# Reading a nanobody interface on a Legionellales phosphatase

The starting design is a nanobody (VHH) that rests its CDR2 and CDR3 against helices and loops of its target, a phosphatase from Legionellales, with further contact from CDR1 and the framework. Every structure and binding effect described here is predicted by computation, and none is measured.

Target sequence, possibly a single domain: MKHYMHIANQIPKMEMKADAQAQAWARSARNVLIITNESIAETLTQANATAKRQNQPPLFCLPAGQHLTAKTLNDLIIKTYNNLSSQQSDKDNMTVSEIAWLGVMQQYACTKDGASAAKTKPQAMQHMQALLDF

Starting nanobody: EVQLVESGGGTVQPGGSLRLSCEVSGTDFRIIFMGWDRQAPGKQRELVATIFDSGIKAYADSVKGRFAISRDKDKNTVYLEMNNLKPEDTAVYYCDVLYFDIVNGVILRSWGQGTQVTVSS

Folding the sequences together gives this model.
Amino acid sequence: MKHYMHIANQIPKMEMKADAQAQAWARSARNVLIITNESIAETLTQANATAKRQNQPPLFCLPAGQHLTAKTLNDLIIKTYNNLSSQQSDKDNMTVSEIAWLGVMQQYACTKDGASAAKTKPQAMQHMQALLDF
Amino acid sequence: EVQLVESGGGTVQPGGSLRLSCEVSGTDFRIIFMGWDRQAPGKQRELVATIFDSGIKAYADSVKGRFAISRDKDKNTVYLEMNNLKPEDTAVYYCDVLYFDIVNGVILRSWGQGTQVTVSS
Repeated sequence: MKHYMHIANQIPKMEMKADAQAQAWARSARNVLIITNESIAETLTQANATAKRQNQPPLFCLPAGQHLTAKTLNDLIIKTYNNLSSQQSDKDNMTVSEIAWLGVMQQYACTKDGASAAKTKPQAMQHMQALLDF
Repeated sequence: EVQLVESGGGTVQPGGSLRLSCEVSGTDFRIIFMGWDRQAPGKQRELVATIFDSGIKAYADSVKGRFAISRDKDKNTVYLEMNNLKPEDTAVYYCDVLYFDIVNGVILRSWGQGTQVTVSS
């Protein structure tokens, strides 16, 4: 998490510079976060699908018609990390995947029947998912 | 497959304290994390506290500073100390475990049957 948060925090600062090397760094840093988040999002989605195929409870429940995107997962990782009450050194030593697991399980709770616990398309959840720019 | 045994629920006055416990038993599994969900009547299930294998803890804002999660690694047991209890904390509390099933090579999530916590004057 330490390197992840460093990269995430530096991207907007480097994009604000009129320096070609800073702009190139920011583009490469964005690509690193996109690939990281796409890989984790696909892995979480497949783990959830595998549990379901084996007639096991889902690990988390997305609202109908939604899926984990790199943008959605990145925003959720940052939100979850910032909301941790743990000391900075402790949460910096967590893996990105640990934070991602916590985030999806908090955000996408399931009903007893294995469906999304969220009401269908709540305005706040749709707005939050659309606010974050990657 | 794992078995979850919850205990420690009950009725308490506002400002009171309770301690929940959950023992995880079985063979050929590895805990990813342990935690506690709660569900009040007519409300959505909410993850209120978690502890990772590293010992790192996370809490919902509604319980931060009042609830404390801890673990005994030797017993695969998770505890929730609930202090300064409020009527809003009245819910069924569920042990919540994410684990790797070594035999089948899959990640699974299990909840306990739940234990009632009632905070009433």

Numbering runs sequentially along each chain, without an antibody scheme. Target residues are always marked "target"; all others are the nanobody's.

In CDR2, F52 lies against target M94, E98 and L102. In CDR3, L98, I107 and R109 together cover target L59, W101 and M105, while framework L47 meets target Q106. Each trial alters the parent sequence, meaning the best design so far.

## Trial 1: T50Y+Y59F+G105E

In CDR2, T50 touches target L102 and Y59 grazes target S85, while G105 in CDR3 has no stable partner. What happens when they become tyrosine, phenylalanine and glutamate?

Predicted affinity rises, and all three changes enter the parent sequence. Y50 stays on target L102, and E105 brushes target T50 and Q54. F59 lies against target Q88 and hydrogen-bonds through its backbone to target S85 and S89. L47 gains target L84, while F33 loses target M105. Closer pairing with the target loop may help, but no change can be credited alone.

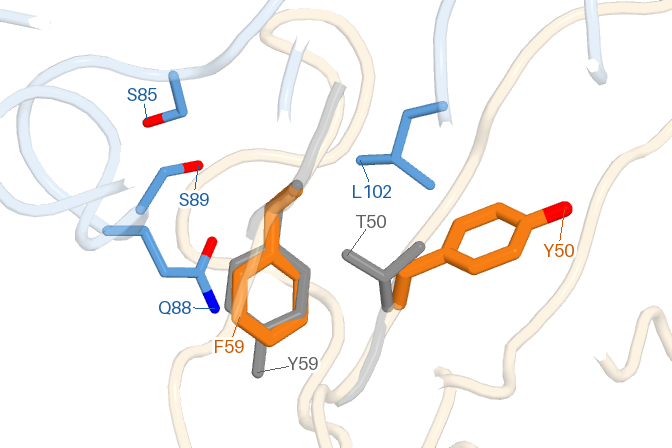
Y59F and T50Y near target S85, Q88, S89 and L102, with the old binder laid onto the new pose, old side chains gray, new ones orange and target residues blue. Each close-up shows one of several predicted models, with close polar atoms joined by dashes; the discussion ignores those that don't recur across predictions.

## Trial 2: F52E+L108D

F52 covers target M94, E98 and L102, and L108 in CDR3 meets target Q56. How do two acidic replacements fare?

Predicted affinity falls sharply, and the binder cannot be placed reliably. Lost nonpolar packing and repulsion from target E98 are plausible causes.

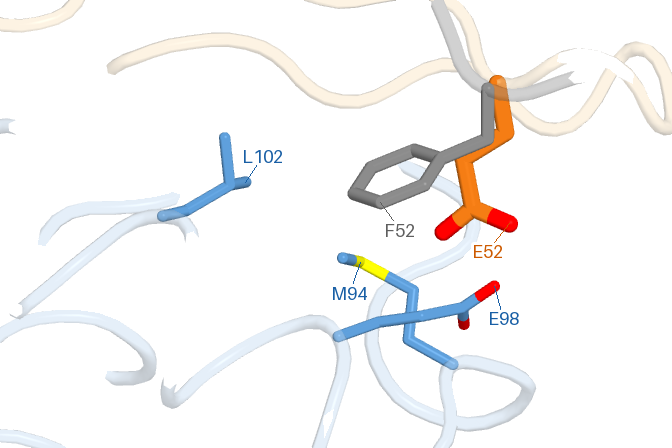
F52E laid onto the earlier design's pose, beside target M94, E98 and L102.

## Trial 3: I107W

I107 sits against target L59 and W101. What does the much larger tryptophan do here?

The variant is inferior by the score. W107 leaves both partners for target A47, suggesting that its rings do not fit where isoleucine sits.

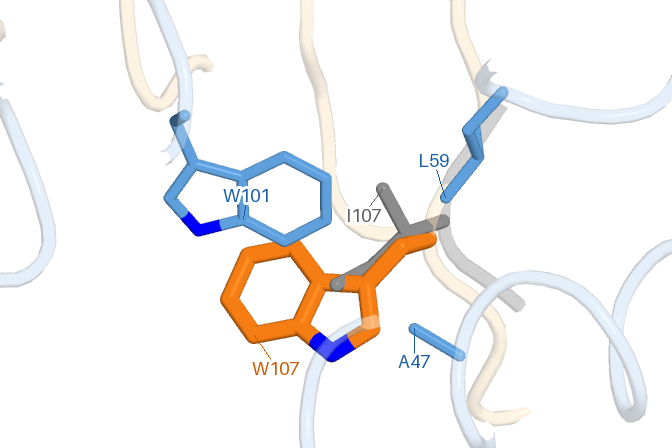
I107W with target A47, L59 and W101.

## Trial 4: F33Y

F33 in CDR1 now rests on target L102. Does adding a hydroxyl to its ring matter?

Predicted affinity rises, so F33Y joins the parent sequence. Y33 touches the same leucine and shows no new hydrogen bond to the target, leaving the gain unexplained by contacts.

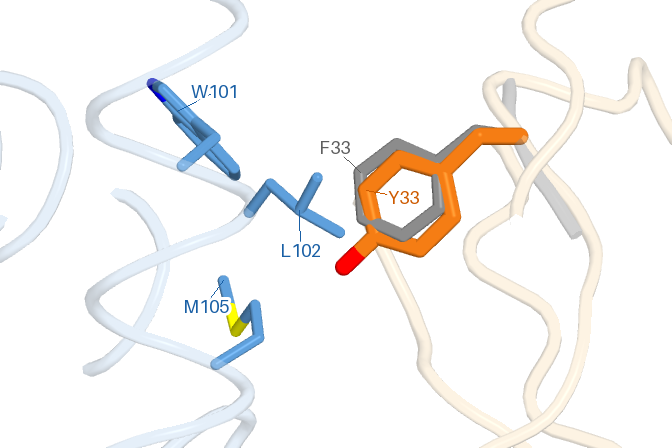
F33Y with target W101, L102 and M105.

## Trial 5: D53S+F100Y+R109K

Neither D53 in CDR2 nor F100 in CDR3 consistently touches the target. R109 lies on target M105 and hydrogen-bonds to the backbones of target L59 and M105. What follows from serine, tyrosine and lysine, respectively?

Predicted affinity is about unchanged, and the parent sequence stays. S53 and Y100 find no partners, K109 only grazes its two, and N104 loses a backbone hydrogen bond to target Q54. These losses either cost little or are offset.

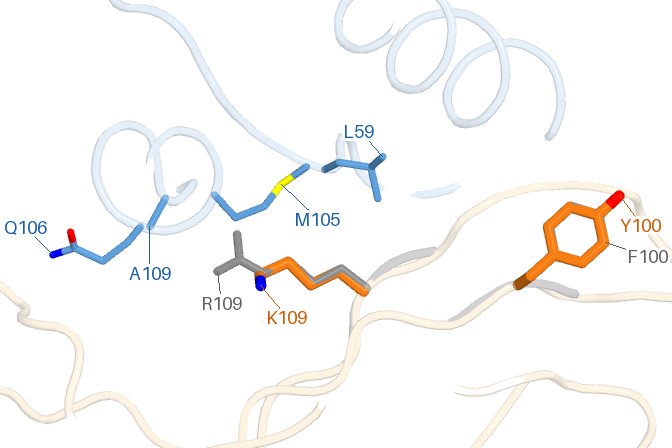
R109K and F100Y with target L59, M105, Q106 and A109.

## Trial 6: F59A+R109W

F59 runs along target S85, Q88 and S89, while R109 bonds to target L59 and M105. What if the first shrinks to alanine and the second becomes tryptophan?

The pair is far inferior by the score. A59 retains the loop contacts, whereas W109 touches both partners without hydrogen bonds. Tryptophan's bulk or the missing phenyl ring could be responsible.

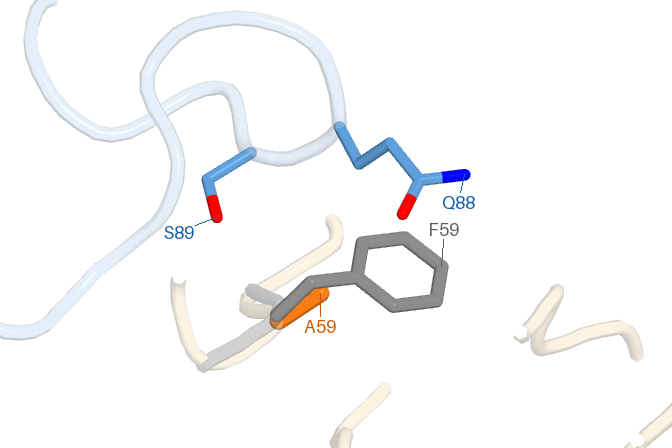
F59A with target Q88 and S89, the old binder laid onto the new pose.

## Trial 7: I56S

I56 in CDR2 leans on target D90 and M94. How does a small, polar serine compare?

The two are about level by the score, so the change is not kept. S56 still reaches target M94, and S54 gains a hydrogen bond to target E98, while R109 loses its bond to target L59. Position 56 apparently does not require a hydrophobic side chain.

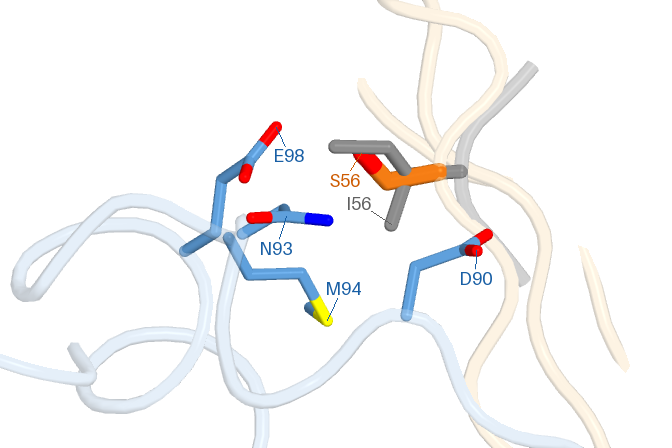
I56S with target D90, N93, M94 and E98.

## Trial 8: R109K

R109 hydrogen-bonds to the backbone at target L59 and M105. What does lysine do on its own?

Predicted affinity holds roughly steady, and arginine stays. K109 rests against target L59 without either bond, which suggests that a long, positively charged side chain can serve without them.

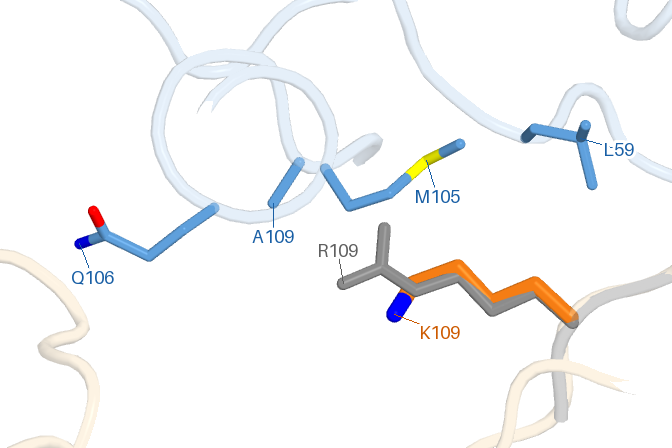
R109K with target L59, M105, Q106 and A109.

## Trial 9: F52R

The ring of F52 lies on target M94 and E98. What comes of putting arginine beside that glutamate?

Predicted affinity falls steeply, with no dependable pose. A possible charge pair seems a poor substitute for a flat, nonpolar ring.

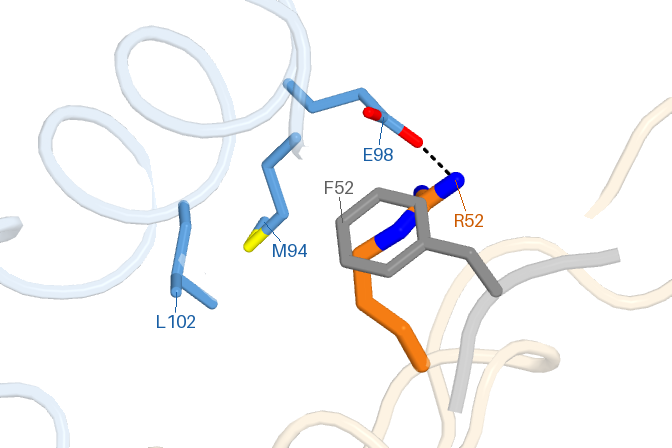
F52R with target M94, E98 and L102.

## Trial 10: L98V+N104T

In CDR3, L98 contacts target W101, and the backbone of N104 bonds to target Q54. How do the beta-branched valine and threonine perform?

They are inferior by the score. V98 scarcely reaches the tryptophan, and T104 has no lasting contact. Shorter reach or a shifted loop may explain the loss.

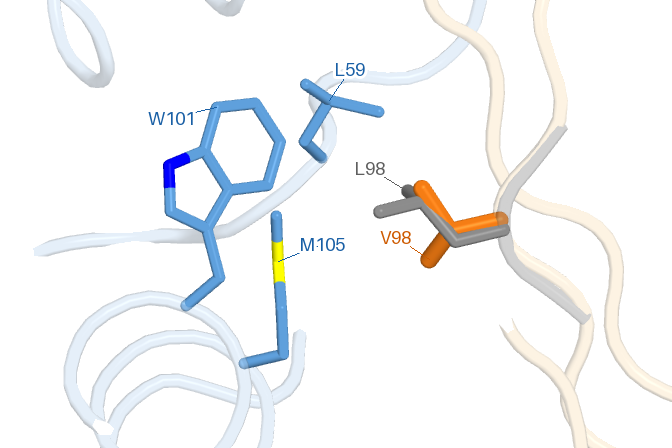
L98V with target L59, W101 and M105.

## Trial 11: I107P

I107 contacts target L59 and W101. What happens with proline, which is also nonpolar?

Predicted affinity falls a long way. P107 keeps only target W101, and neighboring V106 loses target A51 and Q54. Proline restricts the backbone and lacks an amide hydrogen, so it may distort this stretch of CDR3.

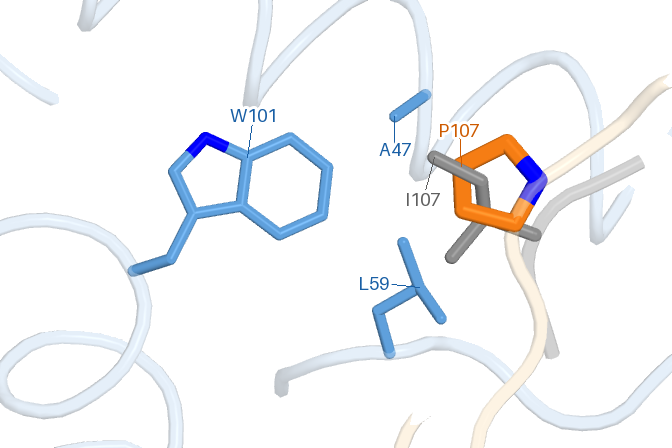
I107P with target A47, L59 and W101.

## Trial 12: D101N

D101 in CDR3 has no persistent contact with the target. Does removing its charge make a difference?

Predicted affinity hardly moves, and the parent sequence stands. N101 also lacks a partner, consistent with a position outside the interface.

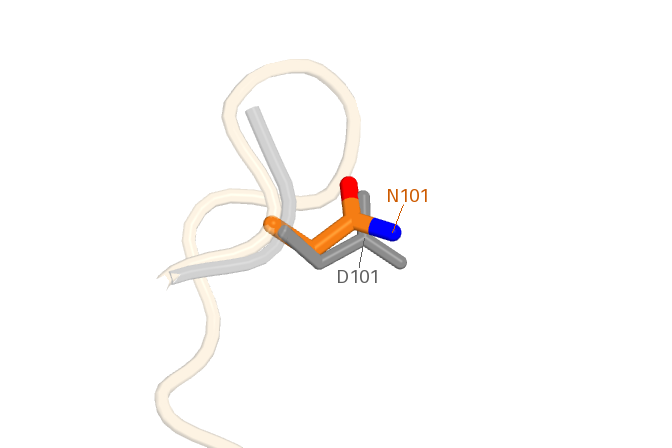
D101N, with no target residue close enough to draw.

## Trial 13: F52H

F52 presses against target M94 and E98. Can histidine, another aromatic residue, take its place?

By the score it is far inferior, and no reliable pose emerges. Histidine is smaller and more polar, so the site probably needs phenylalanine's size or hydrophobicity as well as a ring.

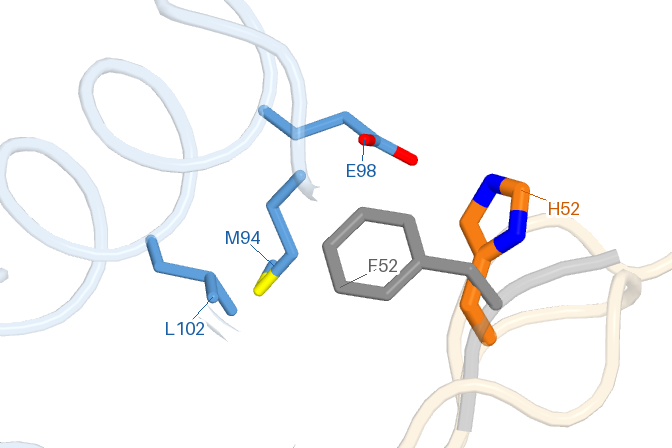
F52H with target M94, E98 and L102.

## Trial 14: Y50A+V106S

Y50 touches target L102, while V106 in CDR3 nestles against target T50, A51 and Q54. What results from making both smaller?

Predicted affinity falls. A50 only skims the leucine, and S106 trades its packing for a hydrogen bond to target Q54. L98 and L108 gain contacts, but framework R45 and L47 lose some. Reduced packing at either changed position is a likely cause.

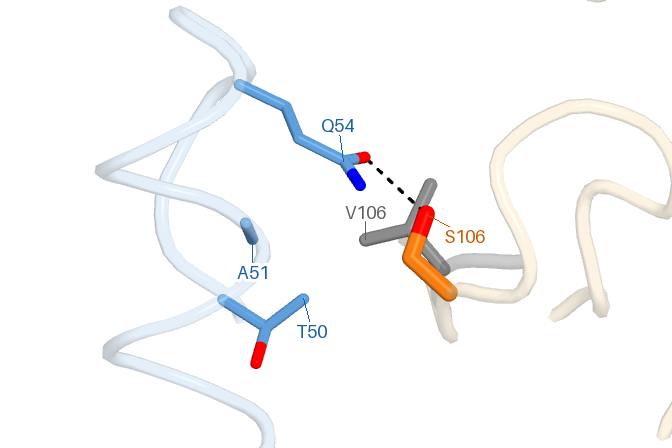
V106S with target T50, A51 and Q54.

## Trial 15: K57N

K57 in CDR2 hydrogen-bonds to target D90 through its backbone. Does swapping the side chain for asparagine matter?

Predicted affinity falls greatly. N57 loses those bonds and merely brushes target Q88 and D90. A side chain can influence backbone shape, which may be why this pairing comes apart.

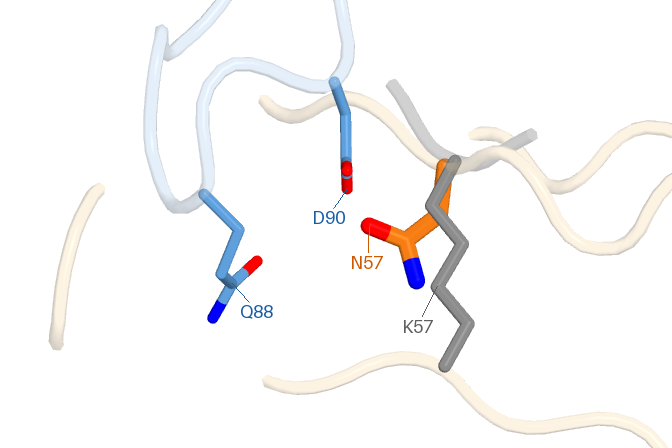
K57N with target Q88 and D90.

## Trial 16: I56K+I107T

I56 touches target D90 and M94, and I107 touches target L59 and W101. How do lysine and threonine fare in their places?

The variant is superior by the score and becomes the parent sequence. K56 keeps both partners, adds packing and a hydrogen bond to the backbone at target N93, and forms a salt bridge with target E98. T107, branched like isoleucine, preserves its contacts. D37 and Y50 gain hydrogen bonds to target Q106 as R45 loses one, and R109 loses its bond to target L59. The salt bridge is a plausible contributor, though neither change is tested alone.

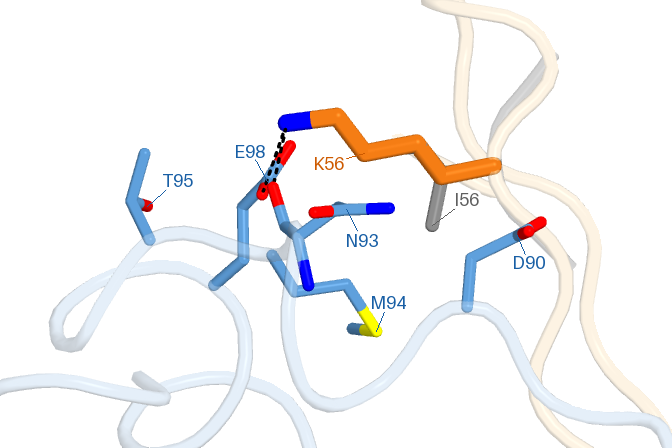
I56K with target D90, N93, M94, T95 and E98.

## Trial 17: K57R+F59Y

K57 pairs with target D90, and F59 with target S85, Q88 and S89. What do their close relatives, arginine and tyrosine, bring?

Predicted affinity stays about the same, and neither is adopted. Both keep the existing contacts, probably because similar side chains support the same backbone arrangement.

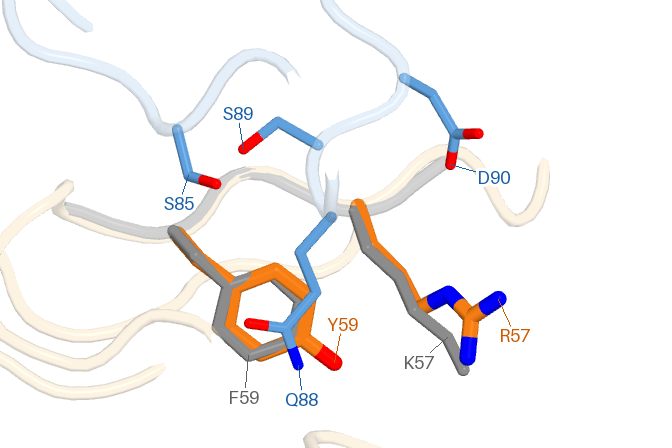
F59Y and K57R with target S85, Q88, S89 and D90.

## Trial 18: Y33E+K57T+L108T

Y33 meets target L102, K57 bonds to target D90, and L108 rests on target Q56. What is the effect of a glutamate and two threonines?

Predicted affinity falls heavily. Each new residue adds a hydrogen bond: E33 to target W101, T57 to target D90, and T108 to the backbone of target P57. R45 and R109 also regain bonds. However, E33 leaves target L102, D37 loses target Q106, and L47 loses target L84 and Q106. The added polar contacts may not repay the lost packing.

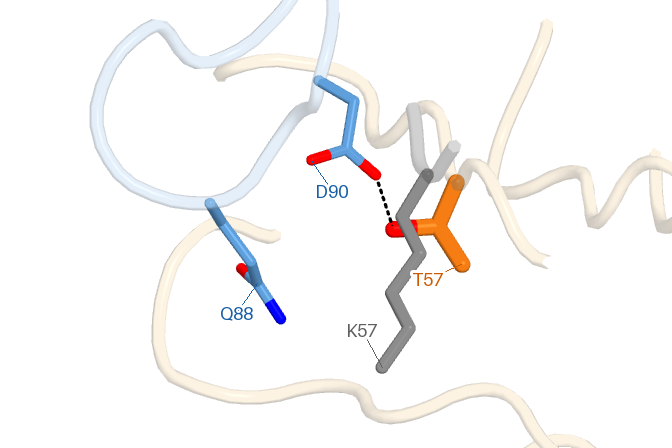
K57T with target Q88 and D90.

## The final design

The best design comes from trial 16 and carries F33Y+T50Y+I56K+Y59F+G105E+I107T. It is far superior to the start by the score, and its interface is predicted with confidence.

Final sequence: EVQLVESGGGTVQPGGSLRLSCEVSGTDFRIIYMGWDRQAPGKQRELVAYIFDSGKKAFADSVKGRFAISRDKDKNTVYLEMNNLKPEDTAVYYCDVLYFDIVNEVTLRSWGQGTQVTVSS

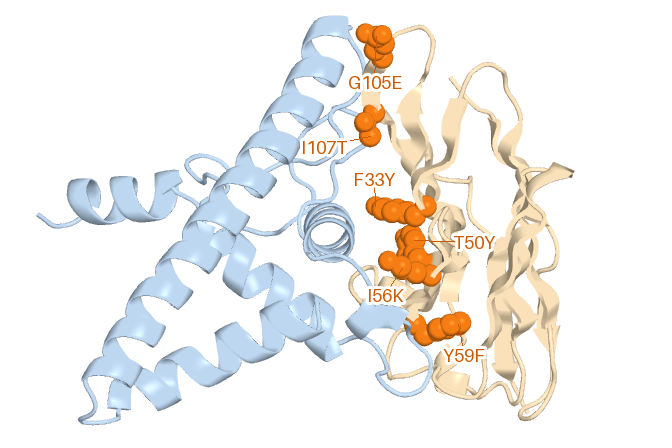
The final complex, with the target pale blue, the binder pale orange and side chains that differ from the start as orange spheres.

## What this target wants from a binder

Along the surface formed by target M94, E98 and L102, the predictions favor phenylalanine at 52 most clearly, with tyrosine at 33. Combined changes also support tyrosine at 50 and lysine at 56, within reach of target E98. For backbone pairing with the target stretch from S85 to D90, they favor lysine or arginine at 57 and phenylalanine or tyrosine at 59.

In CDR3, the predictions favor a compact, branched residue at 107 against target L59 and W101, and arginine or lysine at 109. Less directly, they support keeping L98, N104 and V106.

They disfavor charged or polar replacements at 52, tryptophan or proline at 107, and asparagine at 57. Extra hydrogen bonds do not reliably raise predicted affinity when nonpolar packing is lost in exchange.